Fitting a nanobody to a DUF4402 protein

The surface this nanobody covers is a patch of strands and loops on a DUF4402 domain-containing protein from Alkalilimnicola ehrlichii. Water-repelling side chains lie there among small polar ones and several acids. Every structure and binding effect described here is computed, and none comes from a measurement.

The target sequence: MTKQAMHATRHTRPHTIRIRHAILAASLLMAPPAAAELTLTNTRSLAFGAFAPGNSSGSAILTPGSTRTCLGTVTCIGSTYHSASFLLEGEPASSYSLHLPEEAIMTNENNDTLLVDDLTHNAPGALDSTGTQTFNVGATLHISGSQPAGSYSGNIEITVEYE

The starting nanobody: QVQLQESGGGLVQAGDSLRLSCTTSGSISSIRAVGWFRQAPGEEREFGASIFRKGAANYADSVKGRFTISRDNAKNTVYLQMNSLKAEDTAVYYCAAVDTDLAVSPGDYDYWGQGTQVTVSS

The two are predicted to dock like this:
């Protein structure tokens, strides 16, 4: 699922880690126990919203709770922003590890770039008793004082695996 | 203040590979971004690829899939691996850097090397 803001956009892709299980049709053999497949679904893309550059550099911090704060000379514009949201499905009550990249980039059609780092999340690290877990991802966007106008987009790779 | 030195250019045949190096005078870990640009005779300088401090990379559409930018912080060096070279890749290749602060656009590169010639014959 892809979402773009007027001046800055981030995209996340669903990432699935699969643990295959075998179900034997013949009841004569005990199949080994198999963990439920981990399925990660991006239910809402990360959107930093829109910004006006200042006369020097600045940043926008977007928390997993969807709070946005602009720092430096950059001006936050509008109210259309939100953290990324994910639904994780798998083995009930099982522990998992979430892996986020250390940095990412967003680009416009002219290959101007915005740097994204300090990715954060509120995943508790275990699936609930029904084998589900929702969590959000936030990040920090860095904006140049001379940042060209345009719509910026990019992708991050998020991975999840059973512990 | 950052000093940049390119190396690795030369004459090759279409389809060959080359690896360019850009060595910095200071710690590369303090440099926000390093980019490779190129300029063919009579053409404007164009963006090729860039790499950020933590390894995020960006590529122009004309080189995606053929060029790979990488960094080695211990050697203060950024590499541009150029595969499947074409005659239209013939240009002077420049390394450029932004040593401070925040977002990086083509106009933000403050430090430039002298360039290294790459010539691809058909």
């Amino acid at each position: 699922m892809t979402k773009q803001a007027m001046h800055a956009t981030r995209h996340t892709r669903p990432h699935t880690i699969r643990i295959r299980h075998a179900i034997l049709a013949a009841s004569l053999l005990m199949a080994p126990p198999a963990a439920a497949e981990l399925t990660l679904t991006n239910t809402r893309s990360l959107a930093f919203g829109a910004f006006a550059p200042g006369n020097s550099s600045g940043s926008a911090i977007l928390t997993p709770g969807s709070t946005r704060t602009c720092l430096g000379t950059v001006t936050c514009i509008g109210s259309t922003y939100h953290s990324a949201s994910f639904l994780l499905e798998g083995e009930p009550a099982s522990s998992y590890s979430l892996h986020l990249p250390e940095e990412a980039i967003m680009t416009n059609e002219n290959n101007d770039t915005l740097l994204v780092d300090d990715l954060t999340h509120n995943a508790p690290g275990a699936l609930d008793s029904t084998g589900t877990q929702t969590f959000n991802v936030g990040a920090t966007l860095h904006i140049s004082g001379s940042q060209p106008a345009g719509s910026y987009s990019g992708n991050i790779e998020i991975t999840v695996e059973y512990e | 203040q950052v000093q940049l030195q390119e190396s690795g250019g030369g004459l090759v045949q279409a389809g060959d590979s080359l690896r360019l190096s850009c060595t910095t005078s200071g710690s590369i870990s303090s440099i926000r971004a390093v980019g490779w640009f190129r300029q063919a005779p009579g053409e404007e300088r164009e963006f090729g690829a860039s790499i950020f401090r933590k390894g995020a990379a960006n590529y122009a559409d004309s080189v995606k899939g053929r060029f790979t930018i990488s960094r080695d912080n211990a050697k203060n060096t950024v590499y541009l691996q150029m595969n499947s070279l074409k005659a239209e890749d013939t240009a002077v290749y420049y390394c450029a850097a932004v040593d401070t602060d925040l977002a990086v656009s083509p106009g933000d590169y403050d430090y430039w090397g002298q360039g290294t010639q790459v010539t691809v014959s058909s």

Residues are numbered straight along each chain, with no antibody numbering scheme. Substitutions are always in the binder, mostly in its binding loops, CDR1, CDR2 and CDR3. Each candidate is built from the working design, the best so far, and compared with it. At first that is the starting nanobody, which has no reliable modelled position on the target.

Should we worry that Arg53→Pro/Leu102→Ile/Ser105→Gly might harm binding? The first position is in CDR2 and the others in CDR3, with no known partners yet. Yes, binding is predicted to worsen. The candidate also fails to settle on the target, so contacts offer no explanation.

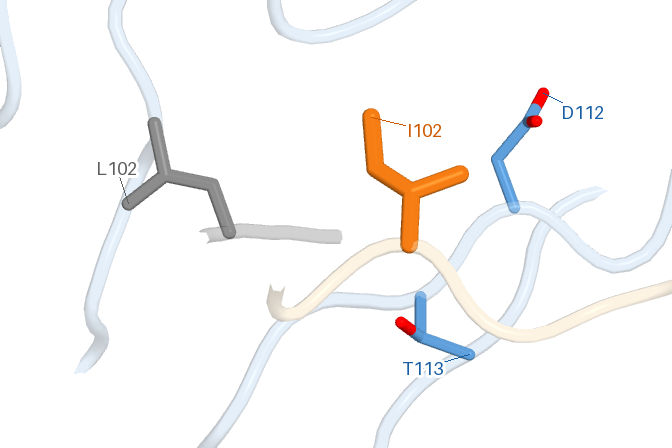
Leu102→Ile near target Asp112 and Thr113, with the old binder laid onto the new pose; in close-ups the old side chain is gray, the new one orange and target residues blue. Dashes in these pictures mark polar contacts in a single prediction; the text follows the consensus of the predictions, so the two can differ.

Is it true that Phe52→Pro/Gly55→Pro/Leu102→Phe would impair recognition? These two CDR2 residues and one CDR3 residue likewise have no dependable contacts to lose. True, predicted recognition suffers, and the placement stays uncertain. Two prolines could distort CDR2 by restricting its backbone, though their effect cannot be separated from the phenylalanine's.

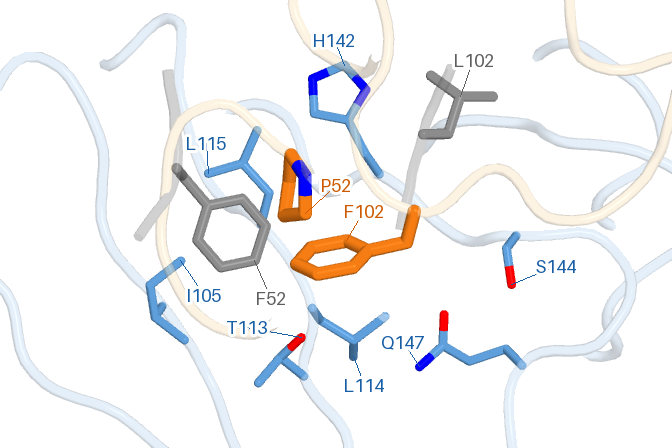
Leu102→Phe and Phe52→Pro, with target residues including Ile105, Thr113 and Leu115.

Is Arg32→Thr/Asp108→Thr worse at binding than the working design? It removes a positive charge from CDR1 and a negative one from CDR3, neither with an established partner. Yes, it is predicted to be worse. With no trustworthy complex before or after, the cause is unknown.

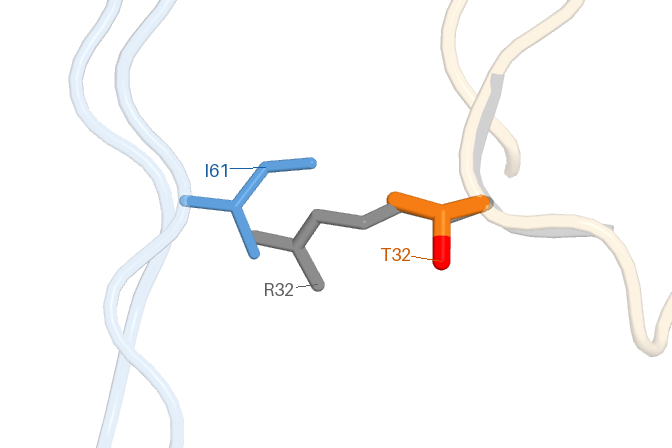
Arg32→Thr near target Ile61, with the old binder laid onto the new pose.

Might Tyr59→His/Thr100→Asn spoil binding? The old residues, in CDR2 and CDR3 respectively, have no contacts we can rely on. No, the pair is predicted to enhance it and becomes the working design. The nanobody now has a credible position on the target, yet its His59 only grazes target Asn111 and its Asn100 makes no lasting contact. The benefit may come indirectly through loop shape, and neither substitution can claim it alone.

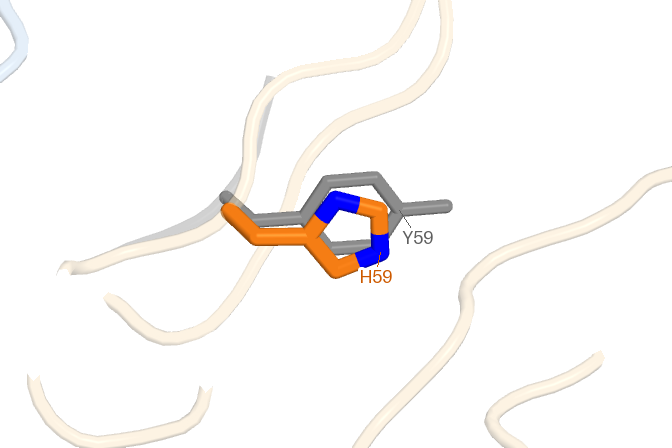
Tyr59→His, with no target residue close enough to be drawn.

Would it be fair to say that Ala56→Thr impairs recognition? In CDR2, Ala56 rests against target Glu103 and Ala104 and makes a backbone hydrogen bond to that glutamate. It would: predicted recognition falls sharply, and the complex is no longer well defined. Threonine branches right beside the backbone, and a spot this close to the target probably lacks room for it.

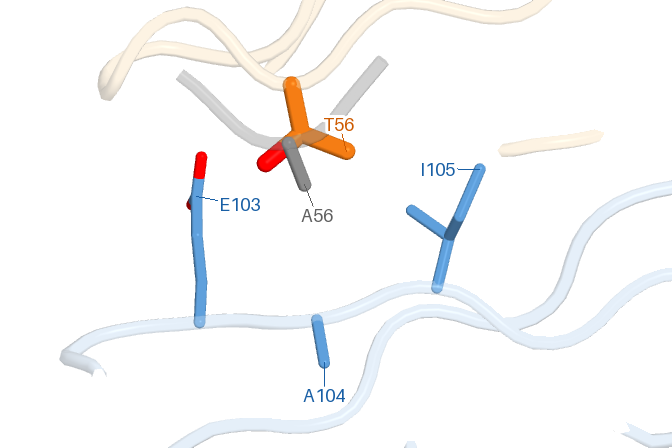
Ala56→Thr with target Glu103, Ala104 and Ile105.

Does Val104→Gln bind less well than the working design? This CDR3 valine makes a backbone hydrogen bond to target Thr113. Yes, it is predicted to be far worse, with no dependable placement. Glutamine retains the backbone groups, so the side chain is the likely trouble. Valine is nonpolar and favors an extended backbone, whereas glutamine is flexible and needs partners for its polar tip.

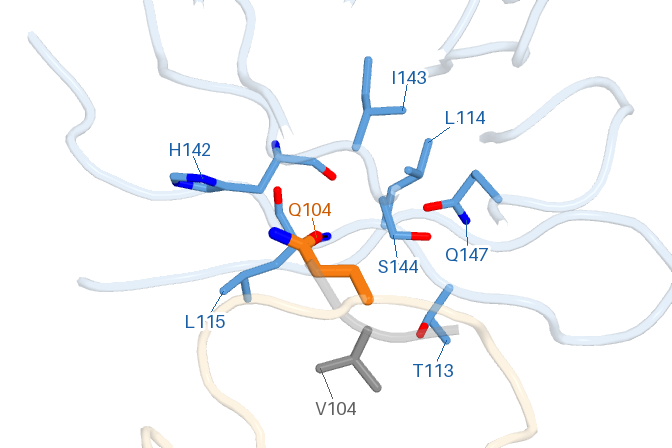
Val104→Gln among target residues including Thr113, Leu115 and Gln147.

Is there reason to fear Ala103→Pro? The alanine, in CDR3, lies against target Ile143 and Ser144. No, predicted binding improves, and the proline is carried forward. Binder Pro103 makes a backbone hydrogen bond to target Thr113 while binder Val104 gives one up, and binder Leu102 gains packing against target Leu115. The proline ring may hold CDR3 in a shape that suits this strand.

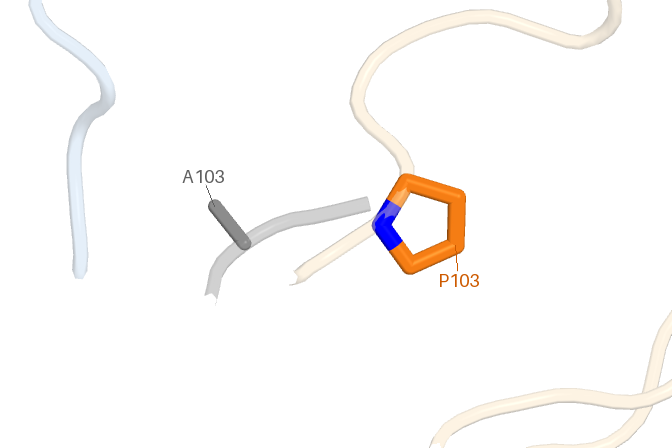
Ala103→Pro, with the old binder laid onto the new pose and no target residue close enough to be drawn.

Is it true that Pro103→Asp/Ser105→Phe would weaken recognition? In CDR3, Pro103 has its backbone bond to target Thr113, and Ser105 hydrogen-bonds to target Asp112. True, the predicted loss is large, and the binder's position becomes uncertain. Aspartate removes the ring and brings negative charge toward an acidic patch, while phenylalanine has no hydroxyl to offer. Either could be responsible.

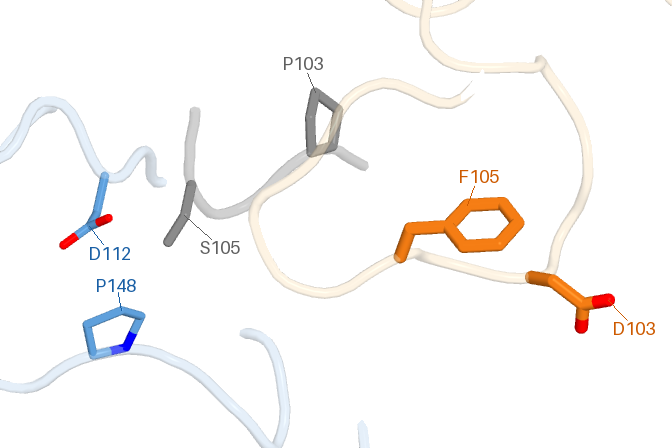
Pro103→Asp/Ser105→Phe near target Asp112 and Pro148, with the variant laid onto the earlier design's pose.

Is Lys54→Arg/Ala57→Glu/Pro103→Lys a poorer binder than the working design? In CDR2, Lys54 lies along target Glu102 and Glu103, with a backbone hydrogen bond to the latter, and Ala57 brushes target Ile105. Pro103 bonds to target Thr113. Yes, it is expected to be much poorer, and no convincing complex forms. Arginine preserves the positive charge, but an added acid near the target's glutamates and a less rigid CDR3 are both plausible costs.

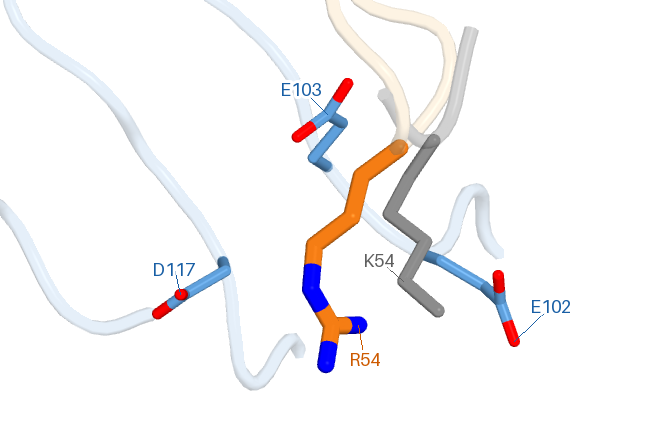
Lys54→Arg near target Glu102, Glu103 and Asp117, with the variant laid onto the earlier design's pose.

Should Lys54→Ala/Val104→Pro make us nervous? Lys54 sits against the same two target glutamates, while Val104 now pairs backbone to backbone with target Thr113 and touches target Gln147 and Pro148. Yes, predicted binding drops steeply and the placement dissolves. Alanine removes a positive charge beside two acids, and proline lacks the backbone NH used in strand pairing. Both are reasonable suspects.

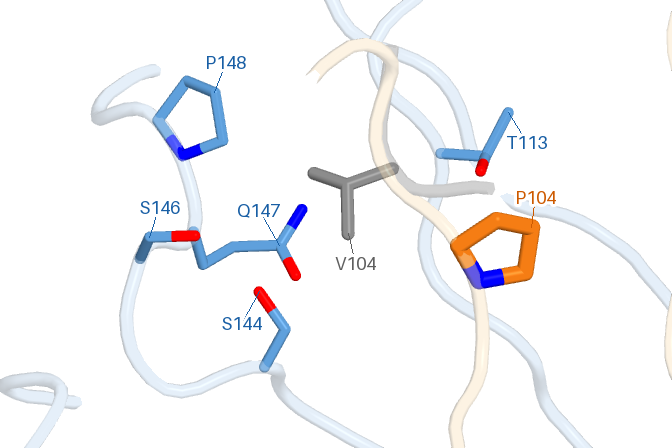
Val104→Pro with target residues including Thr113, Gln147 and Pro148.

Would we be right to expect poorer recognition from Phe52→Leu/Ala57→Gly/Ser105→Arg? Phe52 in CDR2 covers target Ile105 and Thr113, Ala57 skims that isoleucine, and Ser105 bonds to target Asp112. We would: modelled recognition is far worse, with no settled position. Leucine offers less surface, glycine loosens the loop, and arginine may be too long for the serine's place despite its complementary charge. Their separate effects are unknown.

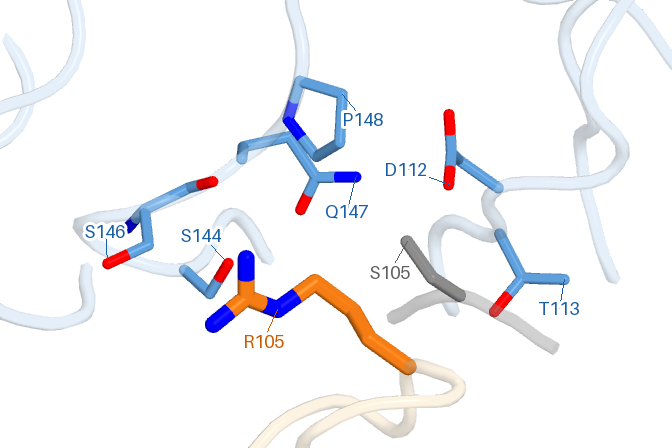
Ser105→Arg with target residues including Asp112, Thr113 and Pro148.

Does Asp108→Asn bind worse than the working design? This CDR3 aspartate has no consistent contact with the target. No, it is predicted to be far better and becomes the working design. The asparagine has no steady partner either, but the nanobody shifts. Its Pro103 now nestles against target Ser144, Gln147 and Pro148 and loses its bond to target Thr113, while its Leu102 leaves target Leu115.

Local contacts do not explain the gain. Shedding a negative charge may ease the approach to an acidic surface, or asparagine may reshape CDR3. Threonine also removed this charge in a candidate that fared worse, but that came with Arg32→Thr and in the starting design.

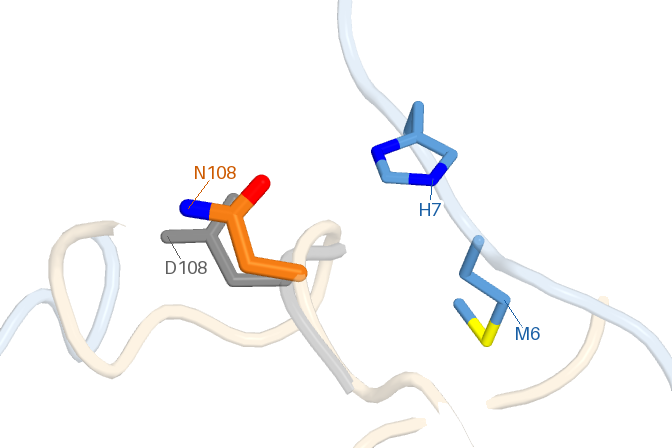
Asp108→Asn near target Met6 and His7, with the old binder laid onto the new pose.

Could Gly107→Ser be a danger to binding? This CDR3 glycine makes no lasting contact with the target. No, predicted binding stays about the same, and the working design keeps glycine. Serine finds no regular partner either, which suggests that a small side chain here has little to gain or disturb.

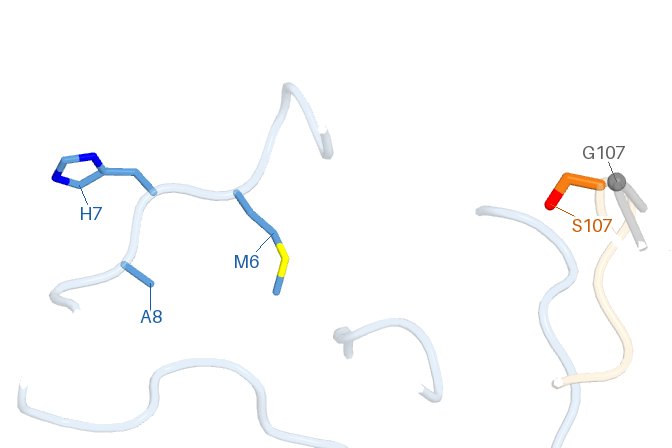
Gly107→Ser near target Met6, His7 and Ala8.

Is it true that Ser105→Thr/Pro106→Arg/Asp110→Tyr would impair recognition? In CDR3, Ser105 both touches and hydrogen-bonds to target Asp112, Pro106 rests on target Asn111, and Asp110 has no steady partner. True, predicted recognition is much poorer. Binder Thr105 presses against target Asp112 and Pro148 without the hydrogen bond, Arg106 merely skims that aspartate, and Tyr110 finds no stable contact. Binder Pro103 also loses target Pro148, and binder Val104 loses a backbone bond to target Thr113. Added bulk may be displacing the loop, though no single substitution is isolated.

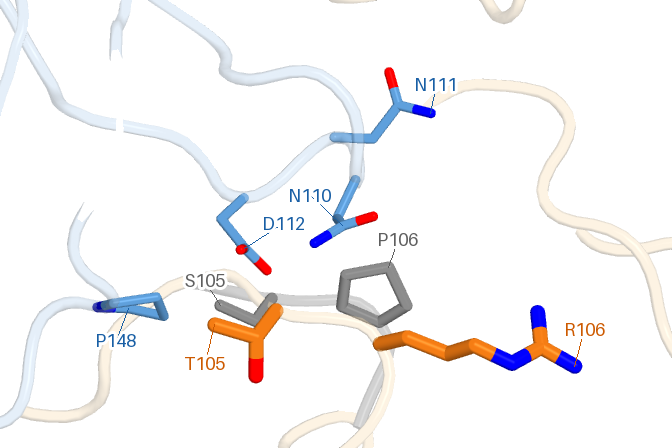
Ser105→Thr and Pro106→Arg with target Asn110, Asn111, Asp112 and Pro148.

Is Ser105→Phe on its own worse than the working design? The serine again starts out against target Asp112, hydrogen-bonded to it. Yes, predicted binding is far worse. The ring contacts target Asp112 and Pro148 but cannot make that bond. As in the threonine candidate, binder Pro103 loses target Pro148 and binder Val104 loses a bond to target Thr113. A new hydrogen bond from binder Arg32 to target Ser144 does not compensate. The position appears to need both serine's hydroxyl and its small size.

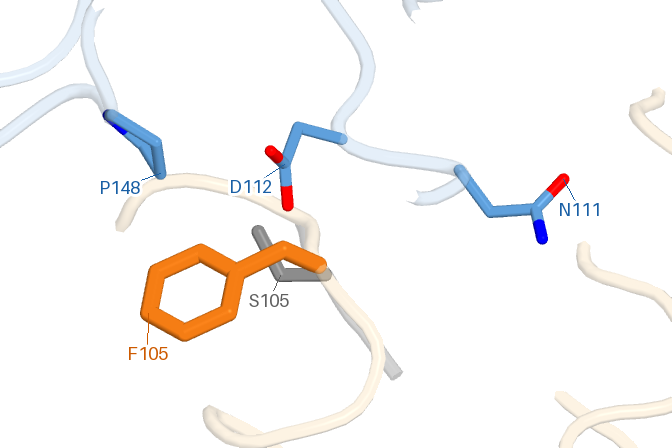
Ser105→Phe with target Asn111, Asp112 and Pro148.

Should we be concerned about Asn58→His/Val104→Ile/Tyr111→Asp? Asn58 in CDR2 lies on target Ile105 and Thr107 and hydrogen-bonds to target Asn111. In CDR3, Val104 makes two backbone hydrogen bonds with target Thr113, and Tyr111 has no steady contact. No, binding is predicted to improve, and all three are kept. Binder His58 preserves the asparagine's contacts, and binder Asp111 has no regular partner. Binder Ile104 keeps the backbone-to-backbone bond, drops the other and packs against target Thr113 and Leu115, while binder Ser105 loses its packing on target Asp112 but keeps the hydrogen bond. Isoleucine's extra carbon may fill the nonpolar space better, although the credit belongs to the trio.

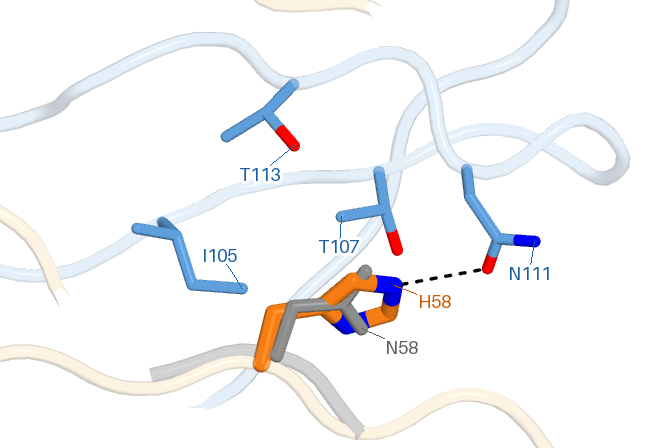
Asn58→His with target Ile105, Thr107, Asn111 and Thr113.

That candidate is the best overall. It carries Asn58→His/Tyr59→His/Thr100→Asn/Ala103→Pro/Val104→Ile/Asp108→Asn/Tyr111→Asp, has a confidently modelled interface, and is predicted to bind far better than the starting nanobody.

Its sequence: QVQLQESGGGLVQAGDSLRLSCTTSGSISSIRAVGWFRQAPGEEREFGASIFRKGAAHHADSVKGRFTISRDNAKNTVYLQMNSLKAEDTAVYYCAAVDNDLPISPGNYDDWGQGTQVTVSS

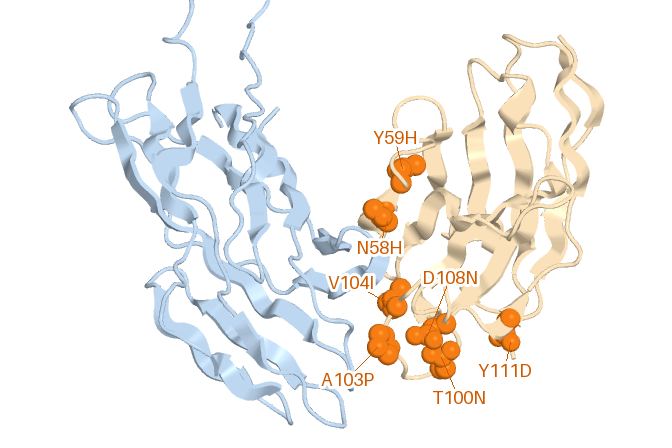
The whole final complex, with the target pale blue, the binder pale orange and side chains that differ from the start as orange spheres.

The predictions favor a binder that grips this patch with CDR2 and CDR3, helped by framework Phe47 against target Asn111. In CDR2, aromatic Phe52 covers target Ile105, Thr113 and Leu115, and positively charged Lys54 lies beside target Glu102 and Glu103, though neither was changed alone. The backbone of binder Lys54, Gly55 and Ala56 hydrogen-bonds to target Glu103, and position 56 seems to need a small side chain. At binder position 58, histidine or asparagine can rest on the strand while bonding to target Asn111.

In CDR3, the predictions favor rigid Pro103 against target Ser144, Gln147 and Pro148, then a branched, nonpolar residue at 104 whose backbone pairs with target Thr113. Small, polar Ser105 bonds to target Asp112, and binder Pro106 rests on target Asn111. Asparagine is preferred to aspartate at binder position 108, even without a steady contact. The changes they warn against are extra bulk at binder positions 56 and 105, a long polar side chain at 104 and, less certainly, proline at 104 or the loss of proline at 103.